A phenylalanine side chain projects from a helix of the target, a bacterial toxin of the type II toxin-antitoxin RelE/ParE family. A glycine precedes it, and a histidine and several glutamates lie on nearby turns, so hydrophobic surface, accessible backbone and negative charge sit side by side. The binder is a nanobody of 121 residues, numbered sequentially rather than by an antibody scheme.

Target sequence: MKPLIWLEDSRKSIQSFPAEVQHEAGFELLAVQRGQQPSDSKPMPAIGRGVEEIRVWVESGTYRVIYLAKLAEAVYVLHAFQKKTQQTSQRDLALARARLEQLMRERR

Starting nanobody: QVQLVETGGGLVQPGGSLRLSCTASGYRIRFRNMNWVRQAPGKGLEWLSGISRHGGSTYYVDSVKGRFTISRDNAKNTLYLQMNSLQPDDTAVYFCARLDAFGDFIEAGYWGQGTQVTVSS

Structure prediction before any mutation:
Amino acid sequence: MKPLIWLEDSRKSIQSFPAEVQHEAGFELLAVQRGQQPSDSKPMPAIGRGVEEIRVWVESGTYRVIYLAKLAEAVYVLHAFQKKTQQTSQRDLALARARLEQLMRERR
Amino acid sequence: QVQLVETGGGLVQPGGSLRLSCTASGYRIRFRNMNWVRQAPGKGLEWLSGISRHGGSTYYVDSVKGRFTISRDNAKNTLYLQMNSLQPDDTAVYFCARLDAFGDFIEAGYWGQGTQVTVSS
Repeated sequence: MKPLIWLEDSRKSIQSFPAEVQHEAGFELLAVQRGQQPSDSKPMPAIGRGVEEIRVWVESGTYRVIYLAKLAEAVYVLHAFQKKTQQTSQRDLALARARLEQLMRERR
Repeated sequence: QVQLVETGGGLVQPGGSLRLSCTASGYRIRFRNMNWVRQAPGKGLEWLSGISRHGGSTYYVDSVKGRFTISRDNAKNTLYLQMNSLQPDDTAVYFCARLDAFGDFIEAGYWGQGTQVTVSS
């Protein structure tokens, strides 16, 4: 099972979400660590190749967890946020993209 | 007080089937994702399968995929594991579990007592 590696404040962001969101995100991230495909996820090509988004729907709102699982050493959690509108904000996309770019530089 | 009680274990011949049940009290399982884990004699805990709180997502470890089926009946507050094509290597104590927080693995206090499954010719 691959370890989770939390980039920047991604862990703190999830820890600030309602408990039921944390339970759902943890359940799906555990599946990703085992090499399984989460039931409600989608590719995020706007951020980068192989980047995916777990979508968590709860009564109090909608939340997203952006991750990269294609690398053999780990599942990298790039960003997590509450979706305030129907479209992912450009700030959240840019933040995830920047974290991915830094990750790829530091890996070499 | 949360309690999970597993039933349905027993002795079965190789190739046989068993259906495990896990009944919860002290909370409603409809609010939580649920899991099956097992522990073979002298070995650590092995996660087998998970099911989302709404039942729409199921996950399996490769060694049981295609043979075991997890399901839930939220109205009866009960989790199930249908086990087919059982082999001697499936001999273990089987537990249902509720994972808390990020499910970094199994957390104490949210486990049943277990039910013994023995596969022997």

All structures and binding changes here are computed predictions, with nothing measured at the bench.

In the starting model, binder N33 and Y59 rest against that phenylalanine, target F27. Binder R53 pairs with target E24, and binder F102 lies against target W6, I14 and G26. Every substitution is in the binder, and each mutant is built from and compared with the incumbent, the best design so far.

## Mutant 1: R32Y/S57K

R32 in CDR1 lies against target H23, and S57 in CDR2 hydrogen-bonds to target S39. R32Y/S57K is expected to lower affinity for the target sharply, and the starting design stays.

The mutant cannot be placed on the target with confidence, so there are no new contacts to read. Lysine may be too long to replace serine's short hydrogen bond, but either substitution could be responsible.

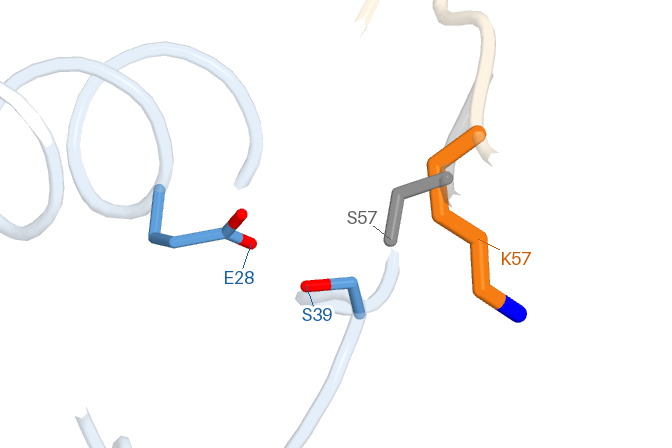
S57K beside target E28 and S39, with the old side chain gray, the new one orange and target residues blue. Dashes in these pictures mark polar contacts in a single prediction; only those that persist from model to model count as bonds in the text.

## Mutant 2: G50Y/R53Y

In CDR2, G50 only grazes target F27, while R53 lies along target E24 and forms a salt bridge with it. The predicted consequence of G50Y/R53Y is greatly weakened binding, and the pair is dropped.

No dependable pose emerges. Tyrosine cannot supply arginine's charge, and a ring in place of glycine needs much more room. Both explanations are plausible, and this mutant does not separate them.

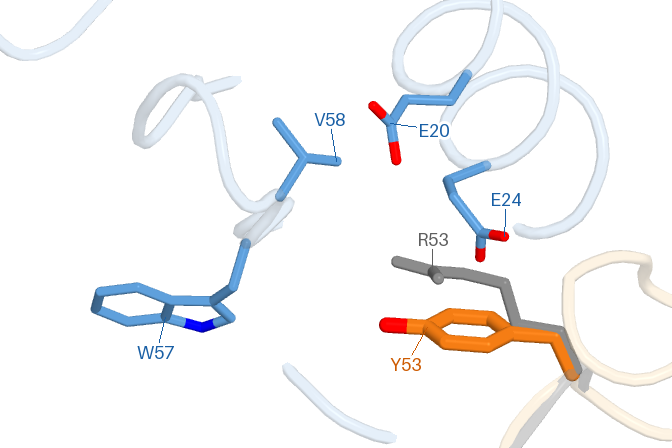
R53Y, with the mutant laid onto the earlier design's pose, near target E20, E24, W57 and V58.

## Mutant 3: R32F/N33G

R32 contacts target H23, and its CDR1 neighbor N33 hydrogen-bonds to target E24 and leans on target F27. The R32F/N33G mutant is predicted to bind more tightly than the incumbent, and replaces it.

F32 keeps the histidine contact, while G33 loses the hydrogen bond and hardly reaches target F27. Elsewhere, binder R53 gains a hydrogen bond to the backbone of target W57, and binder A101 meets target L29 and L30. Removing a side chain may let the loops settle closer, although neither substitution can take the credit alone.

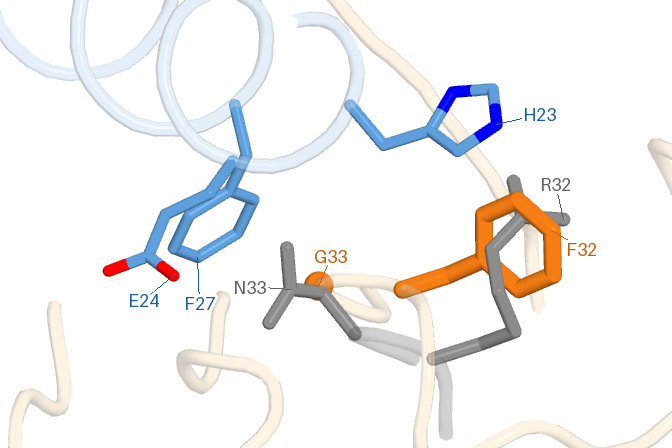
N33G and R32F with target H23, E24 and F27.

## Mutant 4: R53W/S57M/F102W

R53 now forms salt bridges with target E20 and E24 besides its backbone bond, and S57 still bonds to target S39. F102 in CDR3 contacts target W6, R11, I14, Q15 and G26. Consider R53W/S57M/F102W: relative to the incumbent, predicted affinity is greatly lowered, and none of the three is kept.

The modelled complex is too uncertain to interpret. Two polar side chains give way to largely nonpolar ones, and an already surrounded ring grows, so lost pairing or crowding could each contribute.

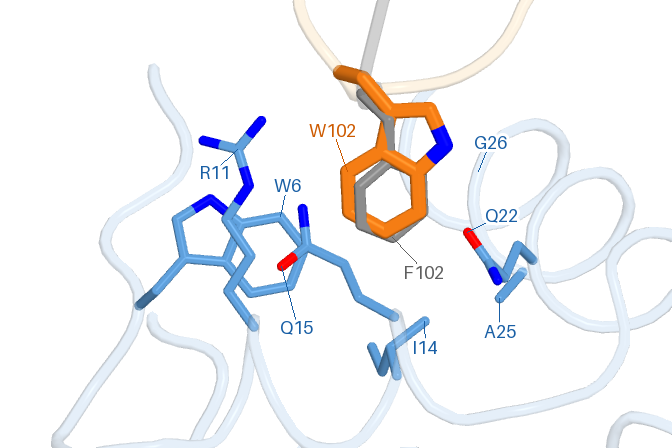
F102W among target W6, R11, I14, Q15, Q22, A25 and G26.

## Mutant 5: F105Q

F105 in CDR3 makes no lasting contact with the target. Computationally, the binder carrying F105Q binds favorably compared with the incumbent, and the substitution is carried forward.

Q105 has no steady partner on the target either, so contacts do not explain the gain. An indirect effect on the shape of the loop is one possibility.

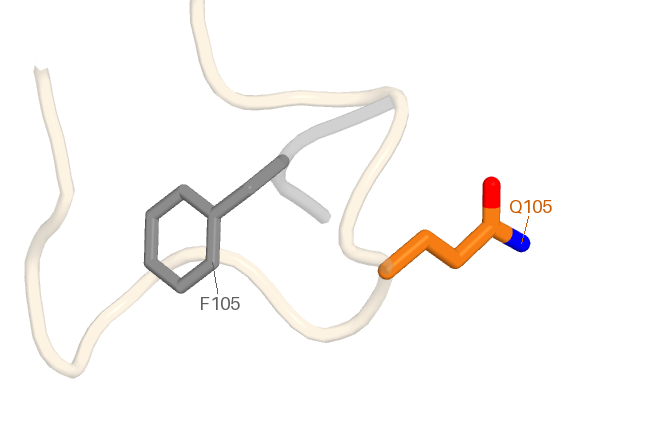
F105Q, with the old binder laid onto the new pose and no target residue close enough to draw.

## Mutant 6: D100L

D100 in CDR3 sits against target G26. With D100L, predicted binding deteriorates steeply relative to the incumbent, so aspartate stays.

L100 scarcely reaches that glycine. Binder S57 and R98 gain packing against target S39 and H23, respectively, but binder R53 loses its salt bridge to target E24. Packing also disappears between framework W47 and target Q36, and between binder Y59 and target E28. Such scattered changes suggest that the larger, nonpolar leucine shifts how the whole nanobody sits.

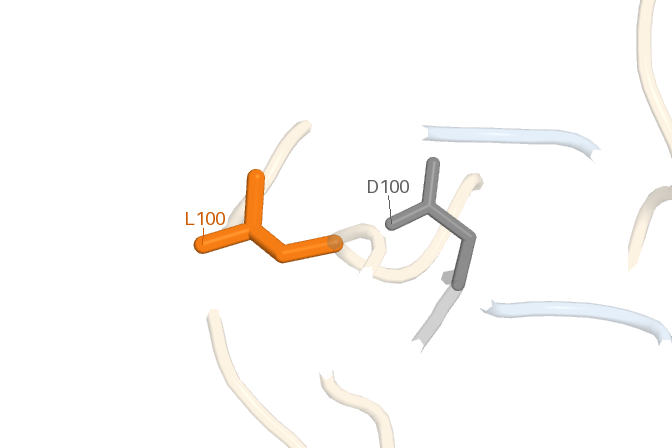
D100L, with the old binder laid onto the new pose; no target residue is near enough to be shown.

## Mutant 7: G33S

G33 has only a glancing contact with target F27. G33S in the binder is expected to lower affinity substantially, and is not adopted.

Serine does press against the ring, and binder A101 picks up target H23. However, binder Y59 loses its hydrogen bond to the backbone of target S39, and binder W47 and D100 lose their packing on target Q36 and G26. Even a small side chain here seems to act as a wedge, making one contact at the expense of others.

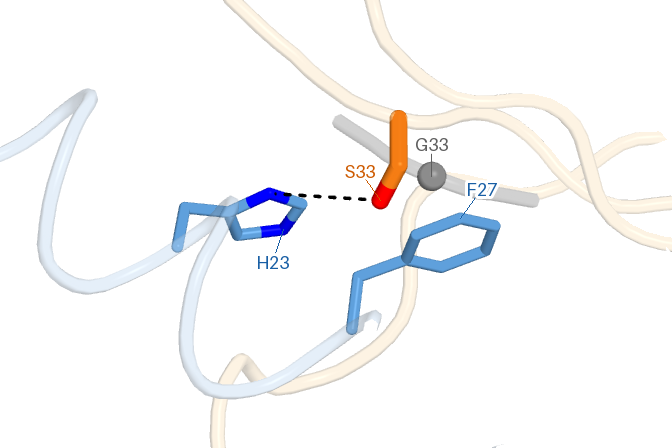
G33S beside target H23 and F27.

## Mutant 8: Y59F/L99F

Y59 in CDR2 touches target F27, E28, A31, Q36 and P38, and hydrogen-bonds to target E28 and the S39 backbone. L99 in CDR3 brushes target F27, L30 and R34. The expected consequence of Y59F/L99F is much weaker binding, and the incumbent stands.

No reliable arrangement is found. Phenylalanine retains tyrosine's ring but lacks the hydroxyl needed for side-chain hydrogen bonds, a likely cost. Extra bulk at position 99 could also be to blame.

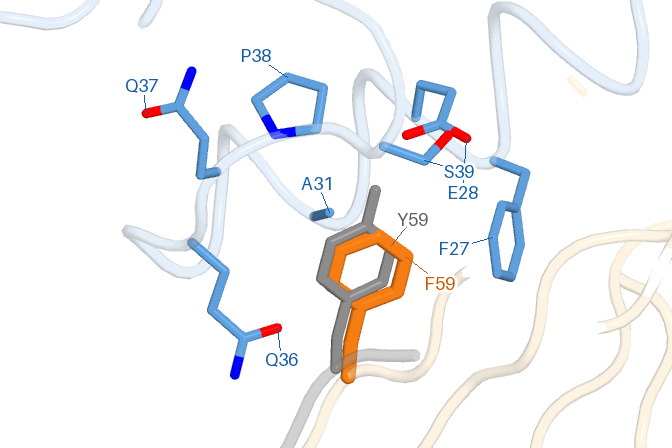
Y59F with target F27, E28, A31, Q36, Q37, P38 and S39.

## Mutant 9: G33L/F102D/D104W

G33 skims target F27, and D104 in CDR3 has no steady target partner. F102 nestles among target W6, R11, I14 and G26, its backbone hydrogen-bonded to that arginine. The G33L/F102D/D104W mutant is predicted to bind far less tightly than the incumbent, and is discarded.

Its position on the target is unresolved. Leucine probably crowds a spot that already disfavors serine, while aspartate brings charge to a largely hydrophobic patch. The share of each substitution is unknown.

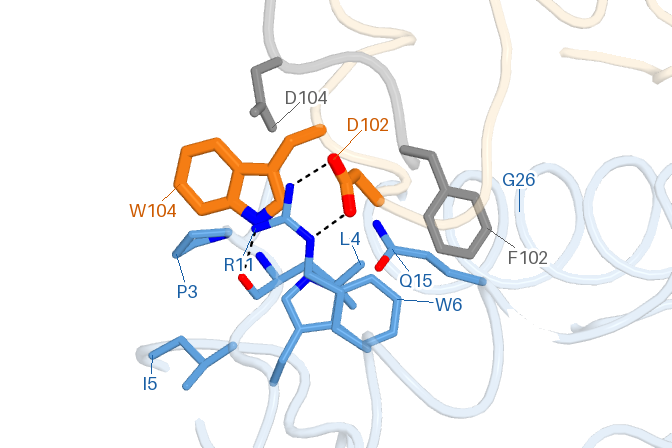
F102D and D104W with target P3, L4, I5, W6, R11, Q15 and G26.

## Mutant 10: G56D/S57F

Both CDR2 positions face target S39, which G56 touches lightly and S57 holds by a hydrogen bond. Consider G56D/S57F: modelled affinity is lowered relative to the incumbent, which remains in place.

D56 finds no stable contact. F57 lies against target S39 and D40, and binder F102 gains target Q15. The new packing may not repay the lost hydrogen bond, or the added negative charge may be unwelcome near an acidic surface.

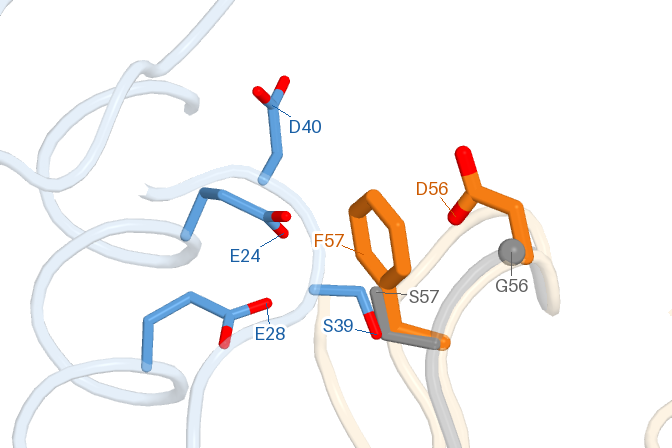
S57F and G56D near target E24, E28, S39 and D40.

## Mutant 11: D100P/A101P

D100 rests on target G26. A101, next in CDR3, forms a backbone-to-backbone hydrogen bond with that glycine and packs against it and target L29 and L30. Computationally, the binder carrying D100P/A101P binds unfavorably compared with the incumbent, and is set aside.

P100 just reaches target L30, and P101 contacts target H23 instead of its former partners. Binder F102 trades packing on target R11 for Q22, and binder Y59 loses its bond to the target S39 backbone. Proline has no amide hydrogen to donate and restricts the backbone, so the pair probably reshapes the loop.

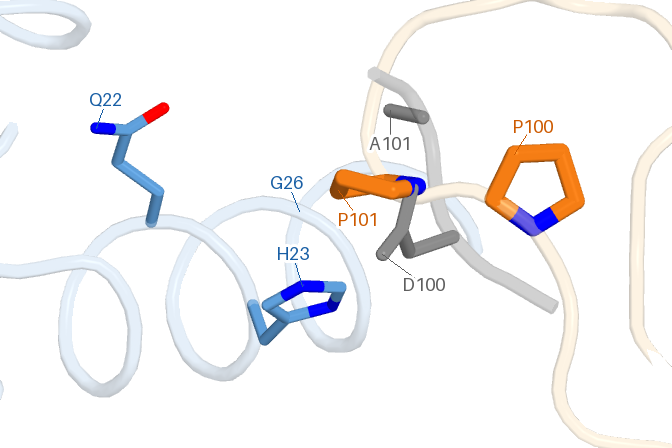
A101P and D100P near target Q22, H23 and G26, with the old binder laid onto the new pose.

## Mutant 12: D100A

Here D100, which lies against target G26, is trimmed to alanine. For D100A, predicted binding deteriorates relative to the incumbent, and aspartate is again retained.

A100 preserves the glycine contact, yet binder W47, A101 and F102 lose packing on target Q36, L29 and R11, respectively. Since both a smaller and a larger nonpolar residue fare worse, size alone is an unlikely explanation. The carboxylate may help hold CDR3 in shape.

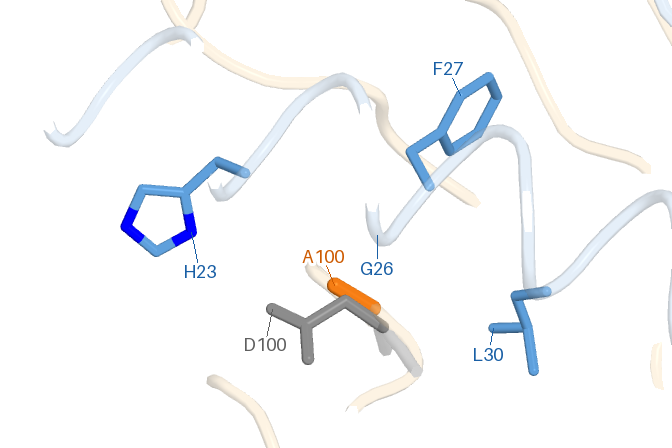
D100A with target H23, G26, F27 and L30.

## Mutant 13: F31E/F32Y/S52N

In CDR1, F31 grazes target H23 and F32 lies against it, while S52 in CDR2 contacts target F27. F31E/F32Y/S52N is expected to raise affinity for the target, and this mutant becomes the incumbent.

E31, Y32 and N52 make the same contacts as their predecessors, which leaves the gain unexplained and unassigned. Tyrosine is evidently acceptable at position 32 in this setting, a hint that it was not the sole difficulty in mutant 1.

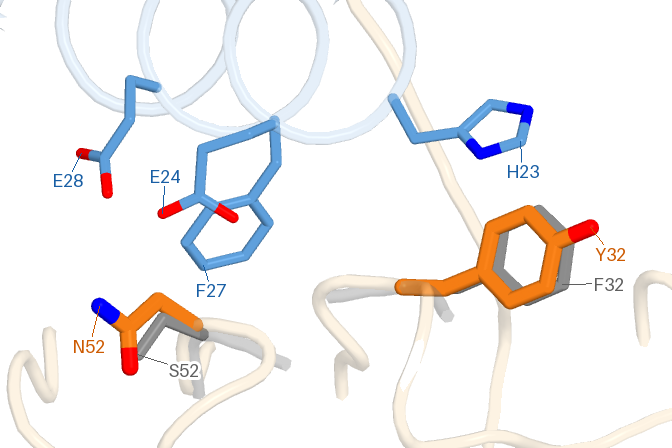
S52N and F32Y beside target H23, E24, F27 and E28.

## Mutant 14: S57K/D104E

S57 hydrogen-bonds to target S39, and in the new incumbent D104 forms a salt bridge with target R11. The computed consequence of S57K/D104E is weakened binding, and neither substitution is kept.

K57 only brushes target S39, and E104 has no persistent contact. Glutamate preserves the charge but not the salt bridge, which suggests that reach and geometry matter. Either lost interaction could account for the decline.

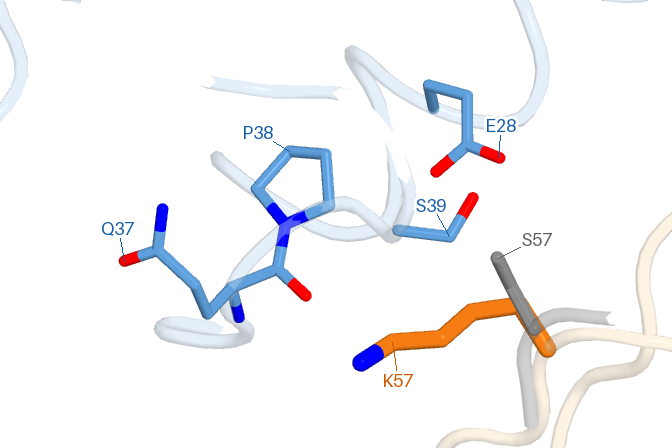
S57K with target E28, Q37, P38 and S39.

## Mutant 15: G33S/S57K

G33 lies at the edge of contact with target F27, and S57 bonds to target S39. The G33S/S57K mutant is predicted to bind much less tightly than the incumbent, and is dropped.

Both new residues press on target F27, and K57 forms salt bridges with target E28 and D40, while binder W47 loses target Q36. New salt bridges thus do not guarantee a better design. Given mutant 7, serine at position 33 may be enough to explain the result.

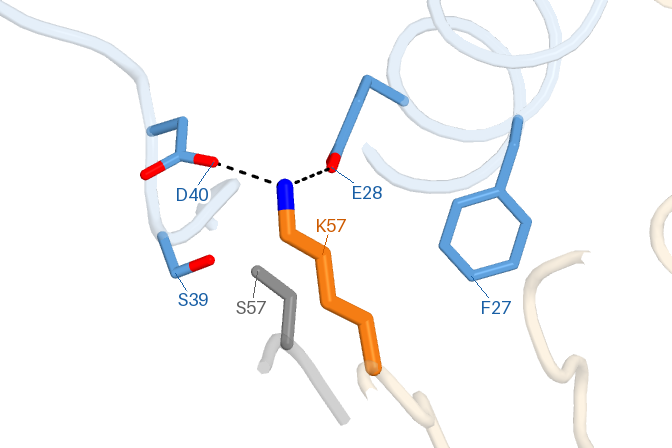
S57K with target F27, E28, S39 and D40.

## Mutant 16: G33S

G33, still hardly touching target F27, now changes alone in the background containing E31, Y32 and N52. Consider G33S here: predicted affinity is greatly lowered relative to the incumbent, and glycine stays.

S33 again meets the ring. Binder W47 and D100 lose packing on target Q36 and G26, and binder R53 loses its salt bridge to target E20. A similar result in two backgrounds strengthens the inference that target F27 needs this space left open.

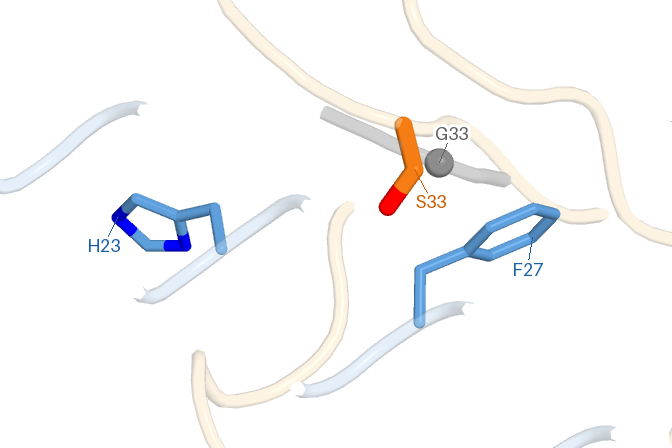
G33S next to target H23 and F27.

## Mutant 17: L99V

L99 makes only light contact with target F27, L30 and R34. Computationally, the binder carrying L99V binds unfavorably compared with the incumbent, so leucine is retained.

V99 sits more firmly against target F27 and L30, but binder D100 loses its packing on target G26, and binder A101 on target G26 and L29. Valine branches close to the backbone and may displace the residues that follow it.

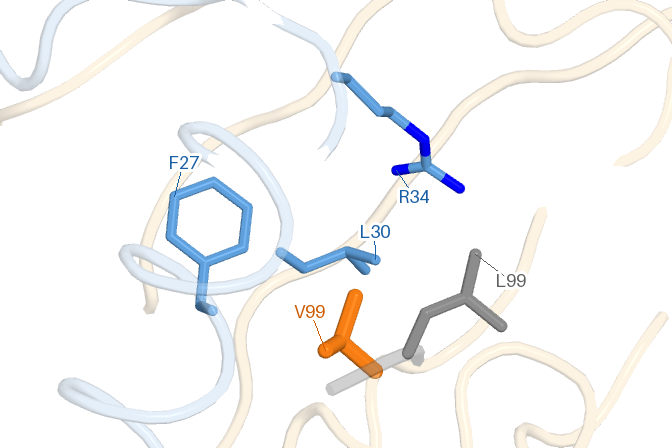
L99V with target F27, L30 and R34.

## What the target asks of a binder

The best design overall is mutant 13, which carries F31E/R32Y/N33G/S52N/F105Q relative to the start. It is predicted to bind far better than the starting nanobody, and its interface is modelled with confidence.

Final sequence: QVQLVETGGGLVQPGGSLRLSCTASGYRIREYGMNWVRQAPGKGLEWLSGINRHGGSTYYVDSVKGRFTISRDNAKNTLYLQMNSLQPDDTAVYFCARLDAFGDQIEAGYWGQGTQVTVSS

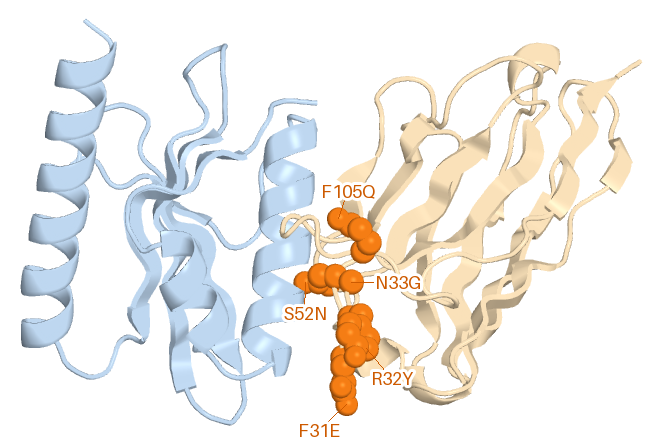
The whole final complex, with the target pale blue, the binder pale orange and side chains that differ from the start as orange spheres.

The predictions favor a binder that surrounds target F27 without crowding it. That means glycine at binder position 33, with N52 and Y59 against the ring and the Y59 hydroxyl available to target E28 and the S39 backbone. On the polar side, they favor arginine at 53 for target E20 and E24, and a small hydrogen-bonding serine at 57. An aromatic residue at 32 covers target H23, while framework W47 and Y60 engage target Q36.

In CDR3, the favored pattern is leucine at 99, aspartate at 100, alanine at 101 with its backbone bonded to target G26, and phenylalanine at 102 against target W6 and I14. Aspartate at 104 pairs with target R11, and glutamine is preferred to phenylalanine at 105. Single substitutions support the choices at 33, 99, 100 and 105; the rest depend on combined changes and modelled contacts.

The predictions argue against adding a side chain at 33, nonpolar replacements at 100, prolines at 100 and 101 together, and trading the polar contacts of CDR2 for bulk. A new local contact often comes with losses elsewhere, so each substitution is best judged across the whole interface.